The target is molybdopterin-guanine dinucleotide biosynthesis protein MobC, from Enterobacterales.

Target sequence: MCLNHGTIKISLWGITSDGLAVVLTLDDKIFPARFEPSKITGWTLEHHLDNQAARLILEKKGASGWINGDRASFLSQFQVKHRPDGLLTLPDGNVIAIETERRLKTRARYQSIIASHLLARTRKQWIYVFYVVPDPQKKRALELLFDSIRHVIINHQHIQLEARHRNVFRIYTLAELERIELENYS

Starting antibody Fv, numbered sequentially along each chain: VH: EVQLVESGGGLVQPGRSLRLSCTASGFTIRDHGMSWVRQAPGKGLEWVAEITHHLGIDHTEYAESVKGRFTISRDDSKSIVYLQMNSLRTEDTALYYCTRDNWLYRDRSSSSSDYEAVWGKGTTVTVSS VL: DIQMTQSPSSVSASVGDRVTITCRASQSVNTGLNWYQQKPGKAPKLLIYAASNLYSGVPSRFSGSGSGTDFTLTISSLQPEDFASYFCQQYQFAPYTFGGGTKVEME

Co-folded model of the target and the binder:
């Protein structure tokens, strides 16, 4: 069974009575044994679809080296408090983090997440954070929420956030993400 | 012209201290990664330490071989990066290079020189009794 | 720490030869890998960044390939000025370790 999600076709395999399992058709990357279909439900499926859609859009534009944020070793390897949904390497060698958001978190949660990402950038682990949202209303809401956060705590330091900190966080709808040019980030 | 000039090397006895300086010109060190890399005579390159500062957020990293003995720091007003080397050992004998990273994206700076990898000529440290 | 194993440790070659140098990381560094050239008495010069991207001003006879753990620097037709030592460095995770180096010498 094939579903359309933005401009990307998604093939579903291993459908169960409890819900749909997702298998993205990539070159030699169909792995039915990796799925536990009974554990994939509702909004969790839509989140995974958005995450994989963002990955495929960016890979089509020349990004590579996907690292899934939910890997067991991610937190220990990167030594960060907040794991992104994924990492990609741009053609110029810079790494970006991918965050897919279908539901907004609290202001306090984003304050903590922003602090983690700013420290990761200072440690040269990834340079930008791409927030991918489903629609323009979510984009506006997330932009307003990020703009309202004026301070974070990093390593017991109070850091006042400025426009240059804000520029680390790029918010796109899936449709907008399809139109960007990765070369413009160099 | 972007340039890094190291100084402060010399001959010291084991257990003593020495402070290296790296004077930067042609750019502001504030938003670049600045590192020390050393090369023992006839040997390969060894990364020693890095100081990064991004938008008010500081971070330092050290090679395990120097952790606890060496401290990297900077003085932005003077455009100098320091390496304080304490409890020196004979295996610390090397040519010490100061480097600026080629981190390709820096808040969309208007200067192409901000994307250059830059190395100094090095300063020699000899630790011998 | 990520160990970078570089091979061979030395190569004897003639002008015009194709030279291949390999670098293996003890764990994945994605494309976070630089290649440097160093001549005696000089600071290293960056040749390749992000595993495969040619640095500004570097001749096109130099190329890099690989991702993850296995990386290759290739000089397609060796020139007299290419006799030097070559180093890989991973920059994905601190400490940013270097390979042991490869000396390319005249046969």
């Amino acid at each position: 069974m094939c579903l359309n999600h933005g401009t990307i076709k998604i093939s579903l395999w291993g459908i169960t009575s409890d819900g749909l399992a997702v298998v993205l058709t990539l070159d030699d990357k169909i792995f039915p044994a990796r799925f536990e279909p009974s554990k994939i439900t509702g909004w969790t499926l839509e989140h995974h679809l958005d995450n994989q859609a963002a990955r495929l859009i960016l890979e089509k534009k020349g990004a590579s080296g996907w690292i899934n944020g939910d890997r067991a070793s991610f937190l220990s390897q990167f030594q960060v408090k907040h794991r992104p949904d994924g990492l990609l390497t741009l053609p110029d060698g810079n790494v970006i983090a991918i965050e897919t958001e279908r539901r907004l978190k609290t202001r306090a949660r984003y304050q903590s997440i922003i602090a983690s990402h700013l420290l990761a950038r200072t440690r040269k682990q990834w340079i930008y954070v791409f927030y991918v949202v489903p629609d323009p209303q979510k984009k506006r809401a997330l932009e307003l929420l990020f703009d309202s956060i004026r301070h974070v705590i990093i390593n017991h330091q109070h850091i006042q956030l400025e426009a240059r900190h804000r520029n680390v966080f790029r918010i796109y709808t899936l449709a907008e993400l399809e139109r960007i040019e990765l070369e413009n980030y160099s | 012209e972007v340039q890094l000039v190291e100084s402060g090397g010399g001959l010291v006895q084991p257990g003593r201290s020495l402070r290296l300086s790296c004077t930067a010109s042609g750019f502001t060190i504030r938003d670049h990664g600045m590192s020390w890399v050393r090369q023992a005579p006839g040997k390969g390159l060894e990364w020693v330490a890095e100081i990064t500062h991004h938008l008010g957020i500081d971070h330092t990293e050290y090679a395990e071989s120097v952790k606890g003995r060496f401290t990297i720091s900077r003085d932005d007003s003077k455009s100098i990066v320091y390496l304080q080397m304490n409890s020196l050992r004979t295996e610390d004998t090397a040519l010490y290079y100061c480097t600026r990273d080629n981190w390709l994206y820096r808040d969309r700076s208007s200067s192409s020189s901000d994307y250059e990898a830059v190395w100094g000529k090095g300063t020699t440290v000899t630790v011998s009794s | 720490d990520i160990q970078m194993t570089q091979s061979p440790s030395s190569v004897s070659a003639s002008v015009g030869d194709r030279v291949t140098i390999t670098c293996r990381a003890s764990q994945s560094v994605n494309t976070g890998l630089n290649w440097y050239q160093q001549k005696p008495g000089k600071a290293p010069k960056l040749l390749i960044y992000a595993a495969s991207n040619l640095y500004s001003g570097v001749p096109s006879r130099f190329s890099g390939s690989g991702s993850g753990t296995d990386f290759t620097l290739t000089i397609s037709s060796l020139q007299p000025e290419d006799f030097a030592s070559y180093f890989c460095q991973q920059y994905q995770f601190a400490p940013y370790t270097f390979g042991g180096g490869t000396k390319v010498e005249m046969e």

Nothing here is measured: every structure and every effect on binding is a computed prediction.

## H:L104I

What does H:L104I do to the predicted strength of the complex? Nothing notable, so the parent, our best design so far, stays. In CDR-H3, leucine only grazes N94, and its isomer finds no lasting partner. (H: and L: mark the antibody's heavy and light chains; unprefixed residues are the target's.)

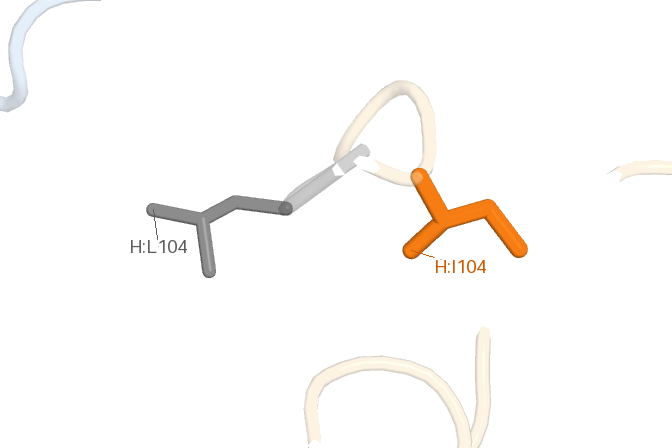
H:L104I with the old binder laid onto the new pose, old side chain gray and new orange; target residues, elsewhere blue, are too distant to draw. In every panel, a dashed line is a polar contact in that particular model; only those that persist from model to model count as bonds in the text.

## H:E50D

How does H:E50D stack up against the parent on predicted binding? Roughly level, and it is not kept. The shorter acid at this framework position stops packing against K124 but preserves the salt bridge to it.

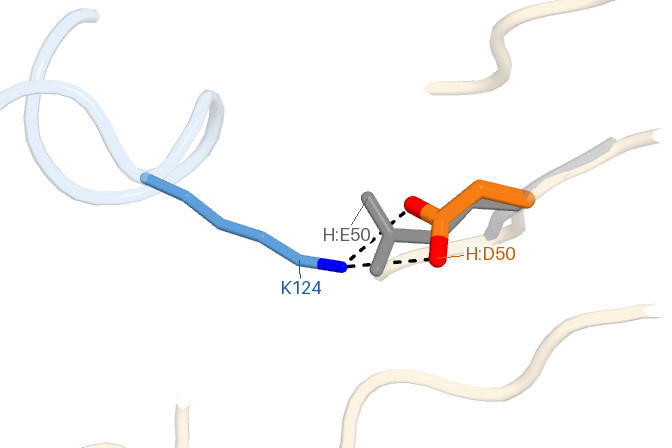
H:E50D beside K124.

## H:T52Y

What is the expected effect of H:T52Y? Much weaker binding. Threonine in CDR-H2 rests against T122, on a target helix, whereas the variant cannot be placed reliably. A large ring probably does not fit there.

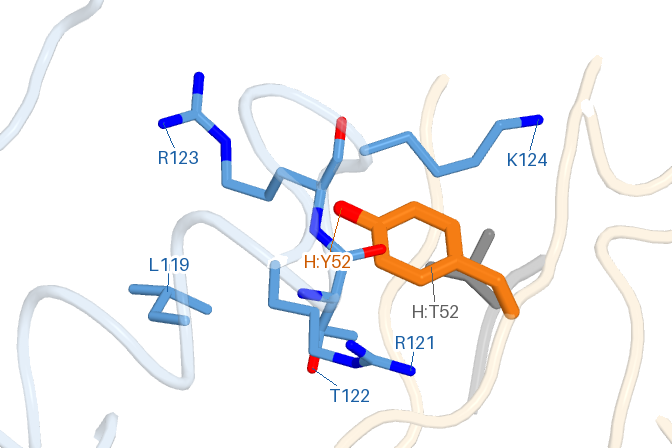
H:T52Y laid onto the parent's pose, near R121, T122 and R123.

## H:T52S and H:H54F

What do H:T52S and H:H54F together do to the complex? They are predicted to strengthen it, and this variant becomes the parent.

Serine only brushes T122. Nearby in CDR-H2, phenylalanine gives up histidine's hydrogen bond to R121, keeps the packing against R121 and T122, and reaches H165 and V168, while its backbone hydrogen-bonds to R164 and H165. Broader nonpolar contact plausibly helps, but we cannot credit either substitution alone.

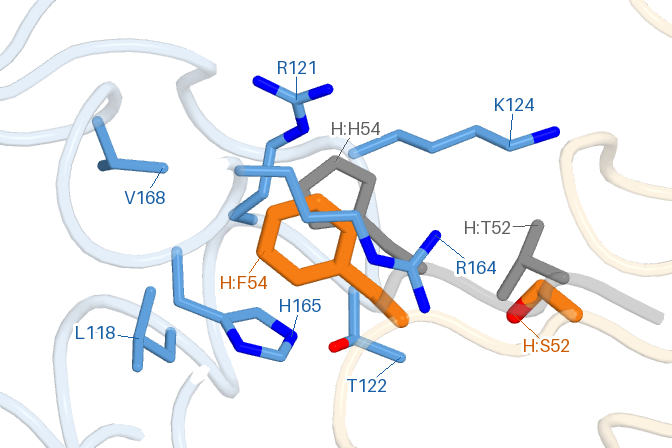
H:T52S and H:H54F among R121, T122, R164, H165 and V168.

## H:Y105R and L:Y96L

Where does a variant with H:Y105R and L:Y96L stand on predicted binding? Behind the parent. The CDR-H3 tyrosine hydrogen-bonds to R121 and lies against R121, I127 and Y128. Arginine holds none of these contacts, perhaps because R121 repels it. In CDR-L3, position 96 trades a faint touch on R123 for one on K124. The whole pose also shifts, so the blame is hard to divide.

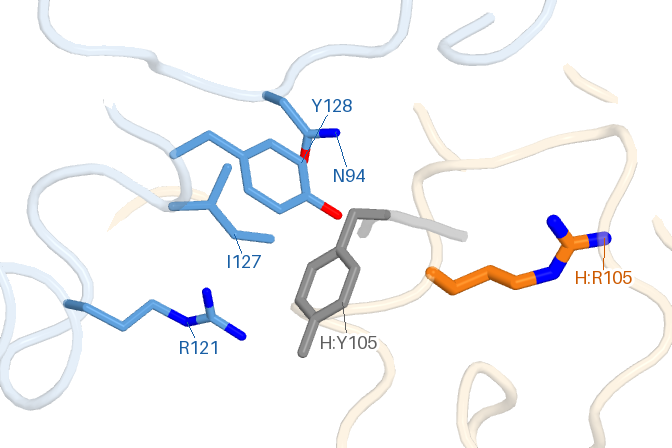
H:Y105R with N94, R121, I127 and Y128.

## L:T31Q

What should we expect of L:T31Q? No real change in predicted binding, so the parent stands. Threonine in CDR-L1 hardly reaches T89, while the longer glutamine packs against it and hydrogen-bonds to S64 and T89. The contacts do not explain why this brings no benefit.

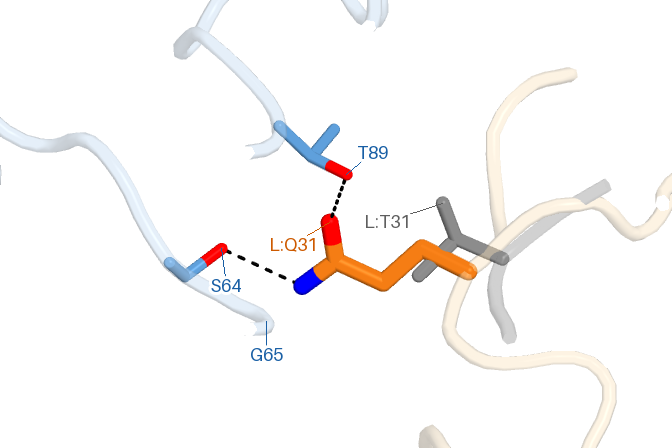
L:T31Q with S64, G65 and T89.

## L:F93Y

What does L:F93Y do to the modelled complex? It weakens it. Phenylalanine in CDR-L3 lies against Q77 and F78. Tyrosine keeps F78 but exchanges the Q77 packing for a hydrogen bond, and L:N30 loses contact with I67. The hydroxyl may cost more to strip of water than its bond repays.

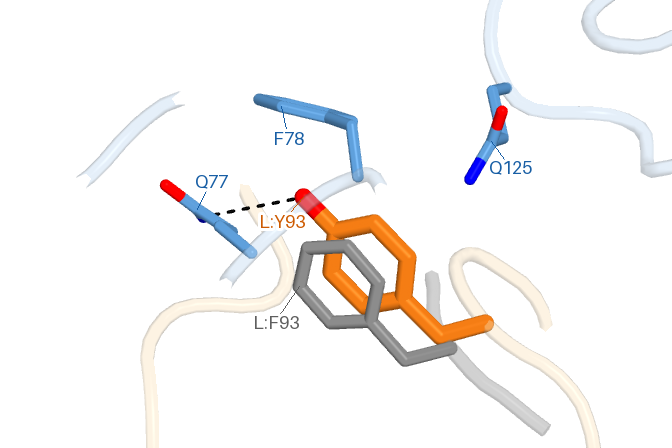
L:F93Y with Q77, F78 and Q125.

## H:F54Y and L:N30D

How does H:F54Y with L:N30D compare on predicted binding? It falls far behind the parent. There, H:F54 nestles among R121, T122, H165 and V168, and L:N30 in CDR-L1 touches I67. The variant has no trustworthy pose to inspect. A buried hydroxyl, a charge beside isoleucine, or both could be responsible.

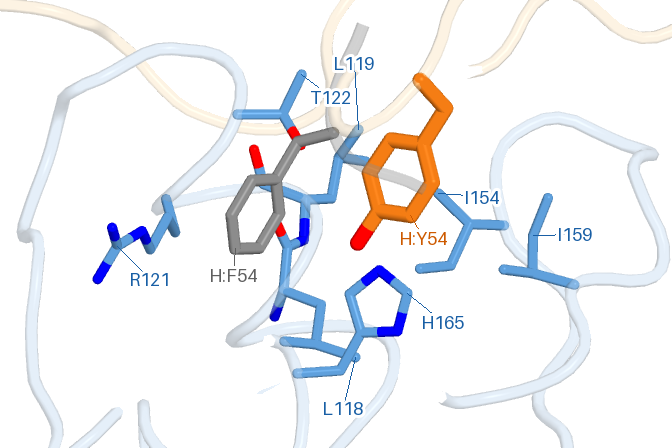
H:F54Y with L118, R121, T122 and H165.

## H:L104Q

In short, what is the expected effect of H:L104Q? Essentially none, and leucine stays. A backbone hydrogen bond to N94 gives way to a glancing contact with I127. Since isoleucine and glutamine are both tolerated, this side chain seems to contribute little.

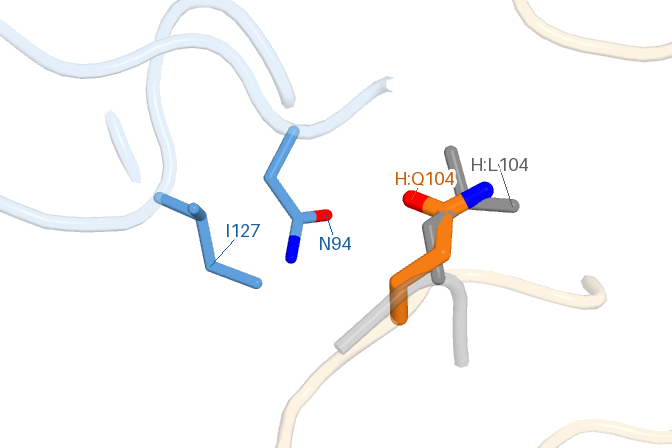
H:L104Q with N94 and I127.

## H:E50H

What happens to the strength of the complex with H:E50H? It is predicted to drop. Histidine packs against K124 but, being mostly neutral, does not replace glutamate's salt bridge. In this parent, the packing apparently fails to make up the difference.

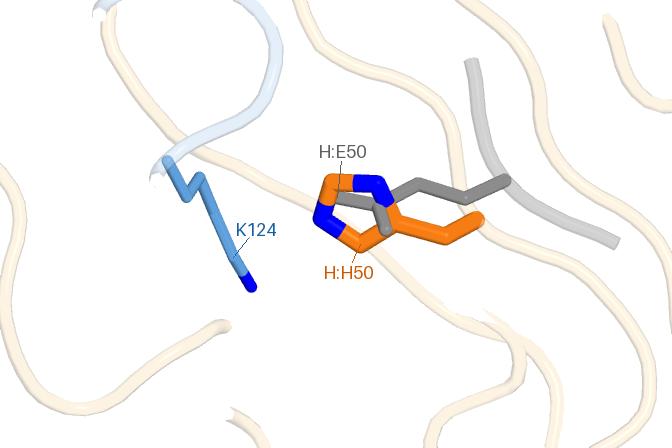
H:E50H beside K124.

## H:E50Q and L:S28Y

How do H:E50Q and L:S28Y fare against the parent? They trail it in predicted binding. Uncharged glutamine loses the K124 salt bridge. In CDR-L1, serine only skims Q77, whereas tyrosine settles against I67 and Q77. The lost bridge may outweigh the added packing, consistent with H:E50H, though neither substitution is tested alone.

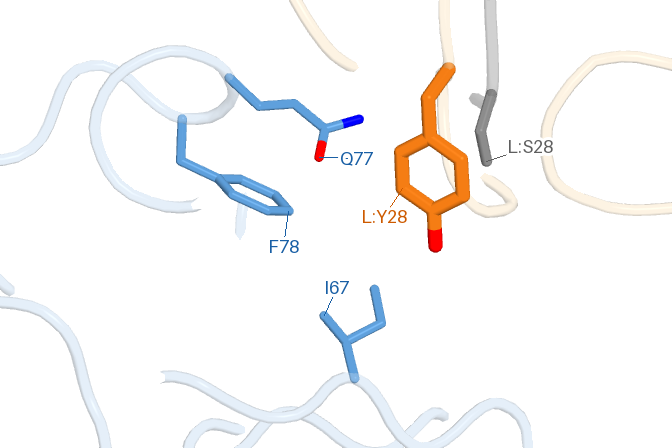
L:S28Y with I67, Q77 and F78.

## L:N30L

What effect should L:N30L have? It is expected to enhance binding, and it is carried forward. Both side chains pack against I67, but leucine is similar in size to asparagine and nonpolar, which probably suits that partner better. Contacts also change elsewhere: L:Q92 gains a hydrogen bond to the Q125 backbone and H:D107 gains one to Y128, while H:Y105 stops packing against R121. The benefit may therefore not be purely local.

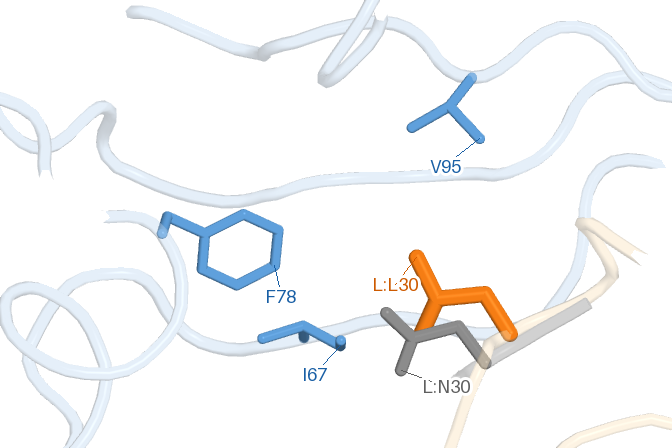
L:N30L with I67, F78 and V95.

## H:G33Y

What does H:G33Y do to the complex? It strengthens it in the prediction, giving us a new parent. Glycine in CDR-H1 has no side chain and makes no stable contact. Tyrosine lies against T122 and K124 and hydrogen-bonds to the R121 side chain and the backbones of R121 and T122. It appears to fill unused space while finding partners for its hydroxyl. Meanwhile H:F54 gains contacts with R164 and H165 as H:L55 loses them.

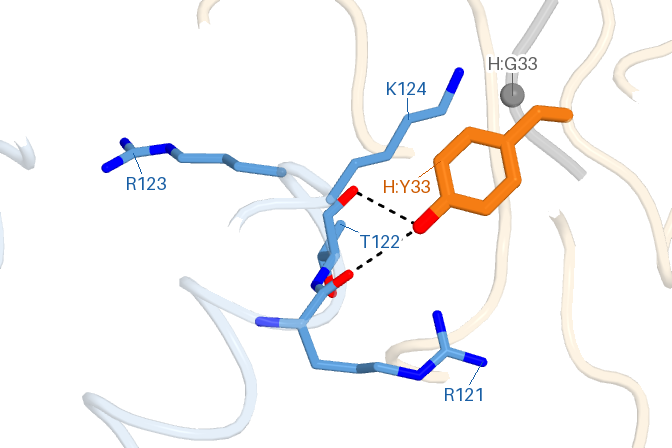
H:G33Y with R121, T122, R123 and K124.

## H:S52G

How does H:S52G measure up on predicted binding? It is behind the parent. Serine's light touch on T122 disappears and its CDR-H2 neighbours rearrange: H:L55 moves from T122 to L119, and H:I57 loses Q157 and I159. Glycine's flexibility may unsettle the loop.

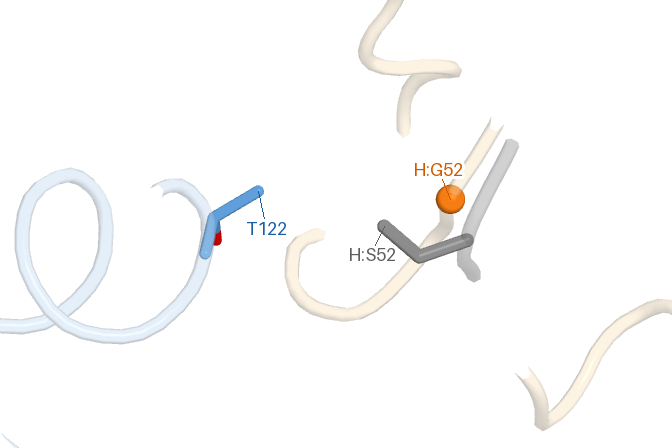
H:S52G beside T122.

## L:Y91H

What is the expected effect of L:Y91H on binding? Little or none, so tyrosine stays. Either ring in this CDR-L3 position merely grazes K124, and the light-chain contacts gained and lost elsewhere seem to balance.

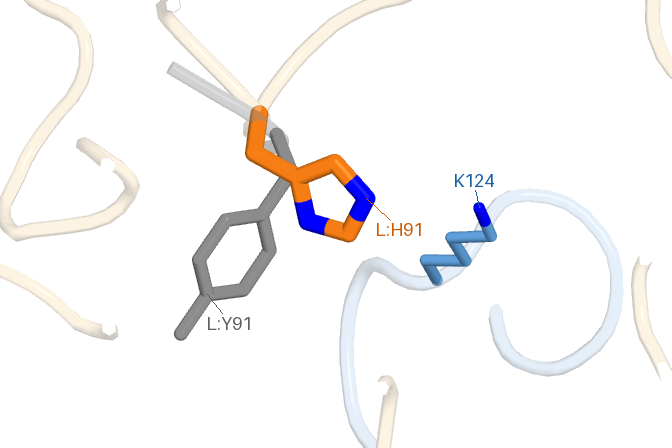
L:Y91H beside K124.

## H:E50Y

What does H:E50Y do to the predicted strength of the complex? Nothing notable, and the parent is retained. The K124 salt bridge goes and tyrosine only brushes T122 and R123, so its contacts do not explain why it is tolerated when histidine is not. Perhaps H:Y33, now packed against K124, makes the bridge less important, but no variant isolates that idea.

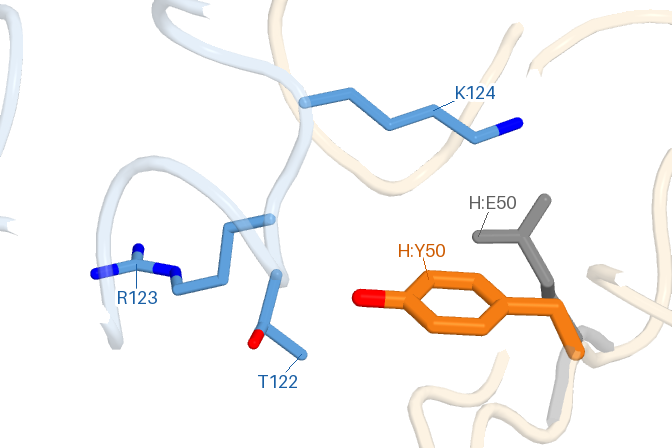
H:E50Y with T122, R123 and K124.

## What the predictions favor

The best design carries H:G33Y, H:T52S, H:H54F and L:N30L. Its interface is modelled with confidence, and its predicted binding ranks far above the start.

Its sequence: VH: EVQLVESGGGLVQPGRSLRLSCTASGFTIRDHYMSWVRQAPGKGLEWVAEISHFLGIDHTEYAESVKGRFTISRDDSKSIVYLQMNSLRTEDTALYYCTRDNWLYRDRSSSSSDYEAVWGKGTTVTVSS VL: DIQMTQSPSSVSASVGDRVTITCRASQSVLTGLNWYQQKPGKAPKLLIYAASNLYSGVPSRFSGSGSGTDFTLTISSLQPEDFASYFCQQYQFAPYTFGGGTKVEME

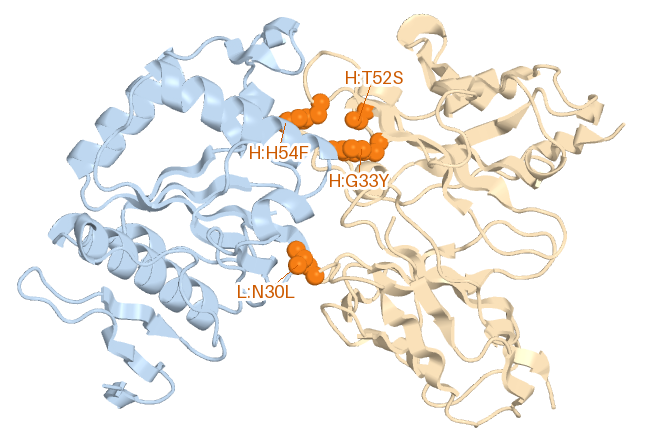
The final complex, target pale blue and binder pale orange, with side chains that differ from the start as orange spheres.

So what does MobC want from a binder? The predictions favor close coverage of R121 through K124. That means tyrosine at H:33 for packing and hydrogen bonds, and phenylalanine at H:54, tested together with serine at H:52, reaching toward H165 and V168. Aliphatic H:L55 and H:I57 cover L118, I154 and I159. The acids H:E50 and H:D101 pair with K124, although tyrosine is tolerated at H:50 in the best design. On the light chain, the predictions favor nonpolar side chains against I67 and F78: leucine at L:30 and phenylalanine at L:93.

They disfavor both tyrosine and glycine at H:52, histidine at H:50 and an added hydroxyl at L:93. H:F54Y, L:N30D, H:Y105R and H:E50Q are also suspect, though each appears only in a pair. The substitutions tried at H:104, L:31 and L:91 offer no predicted gain, even when they add contacts.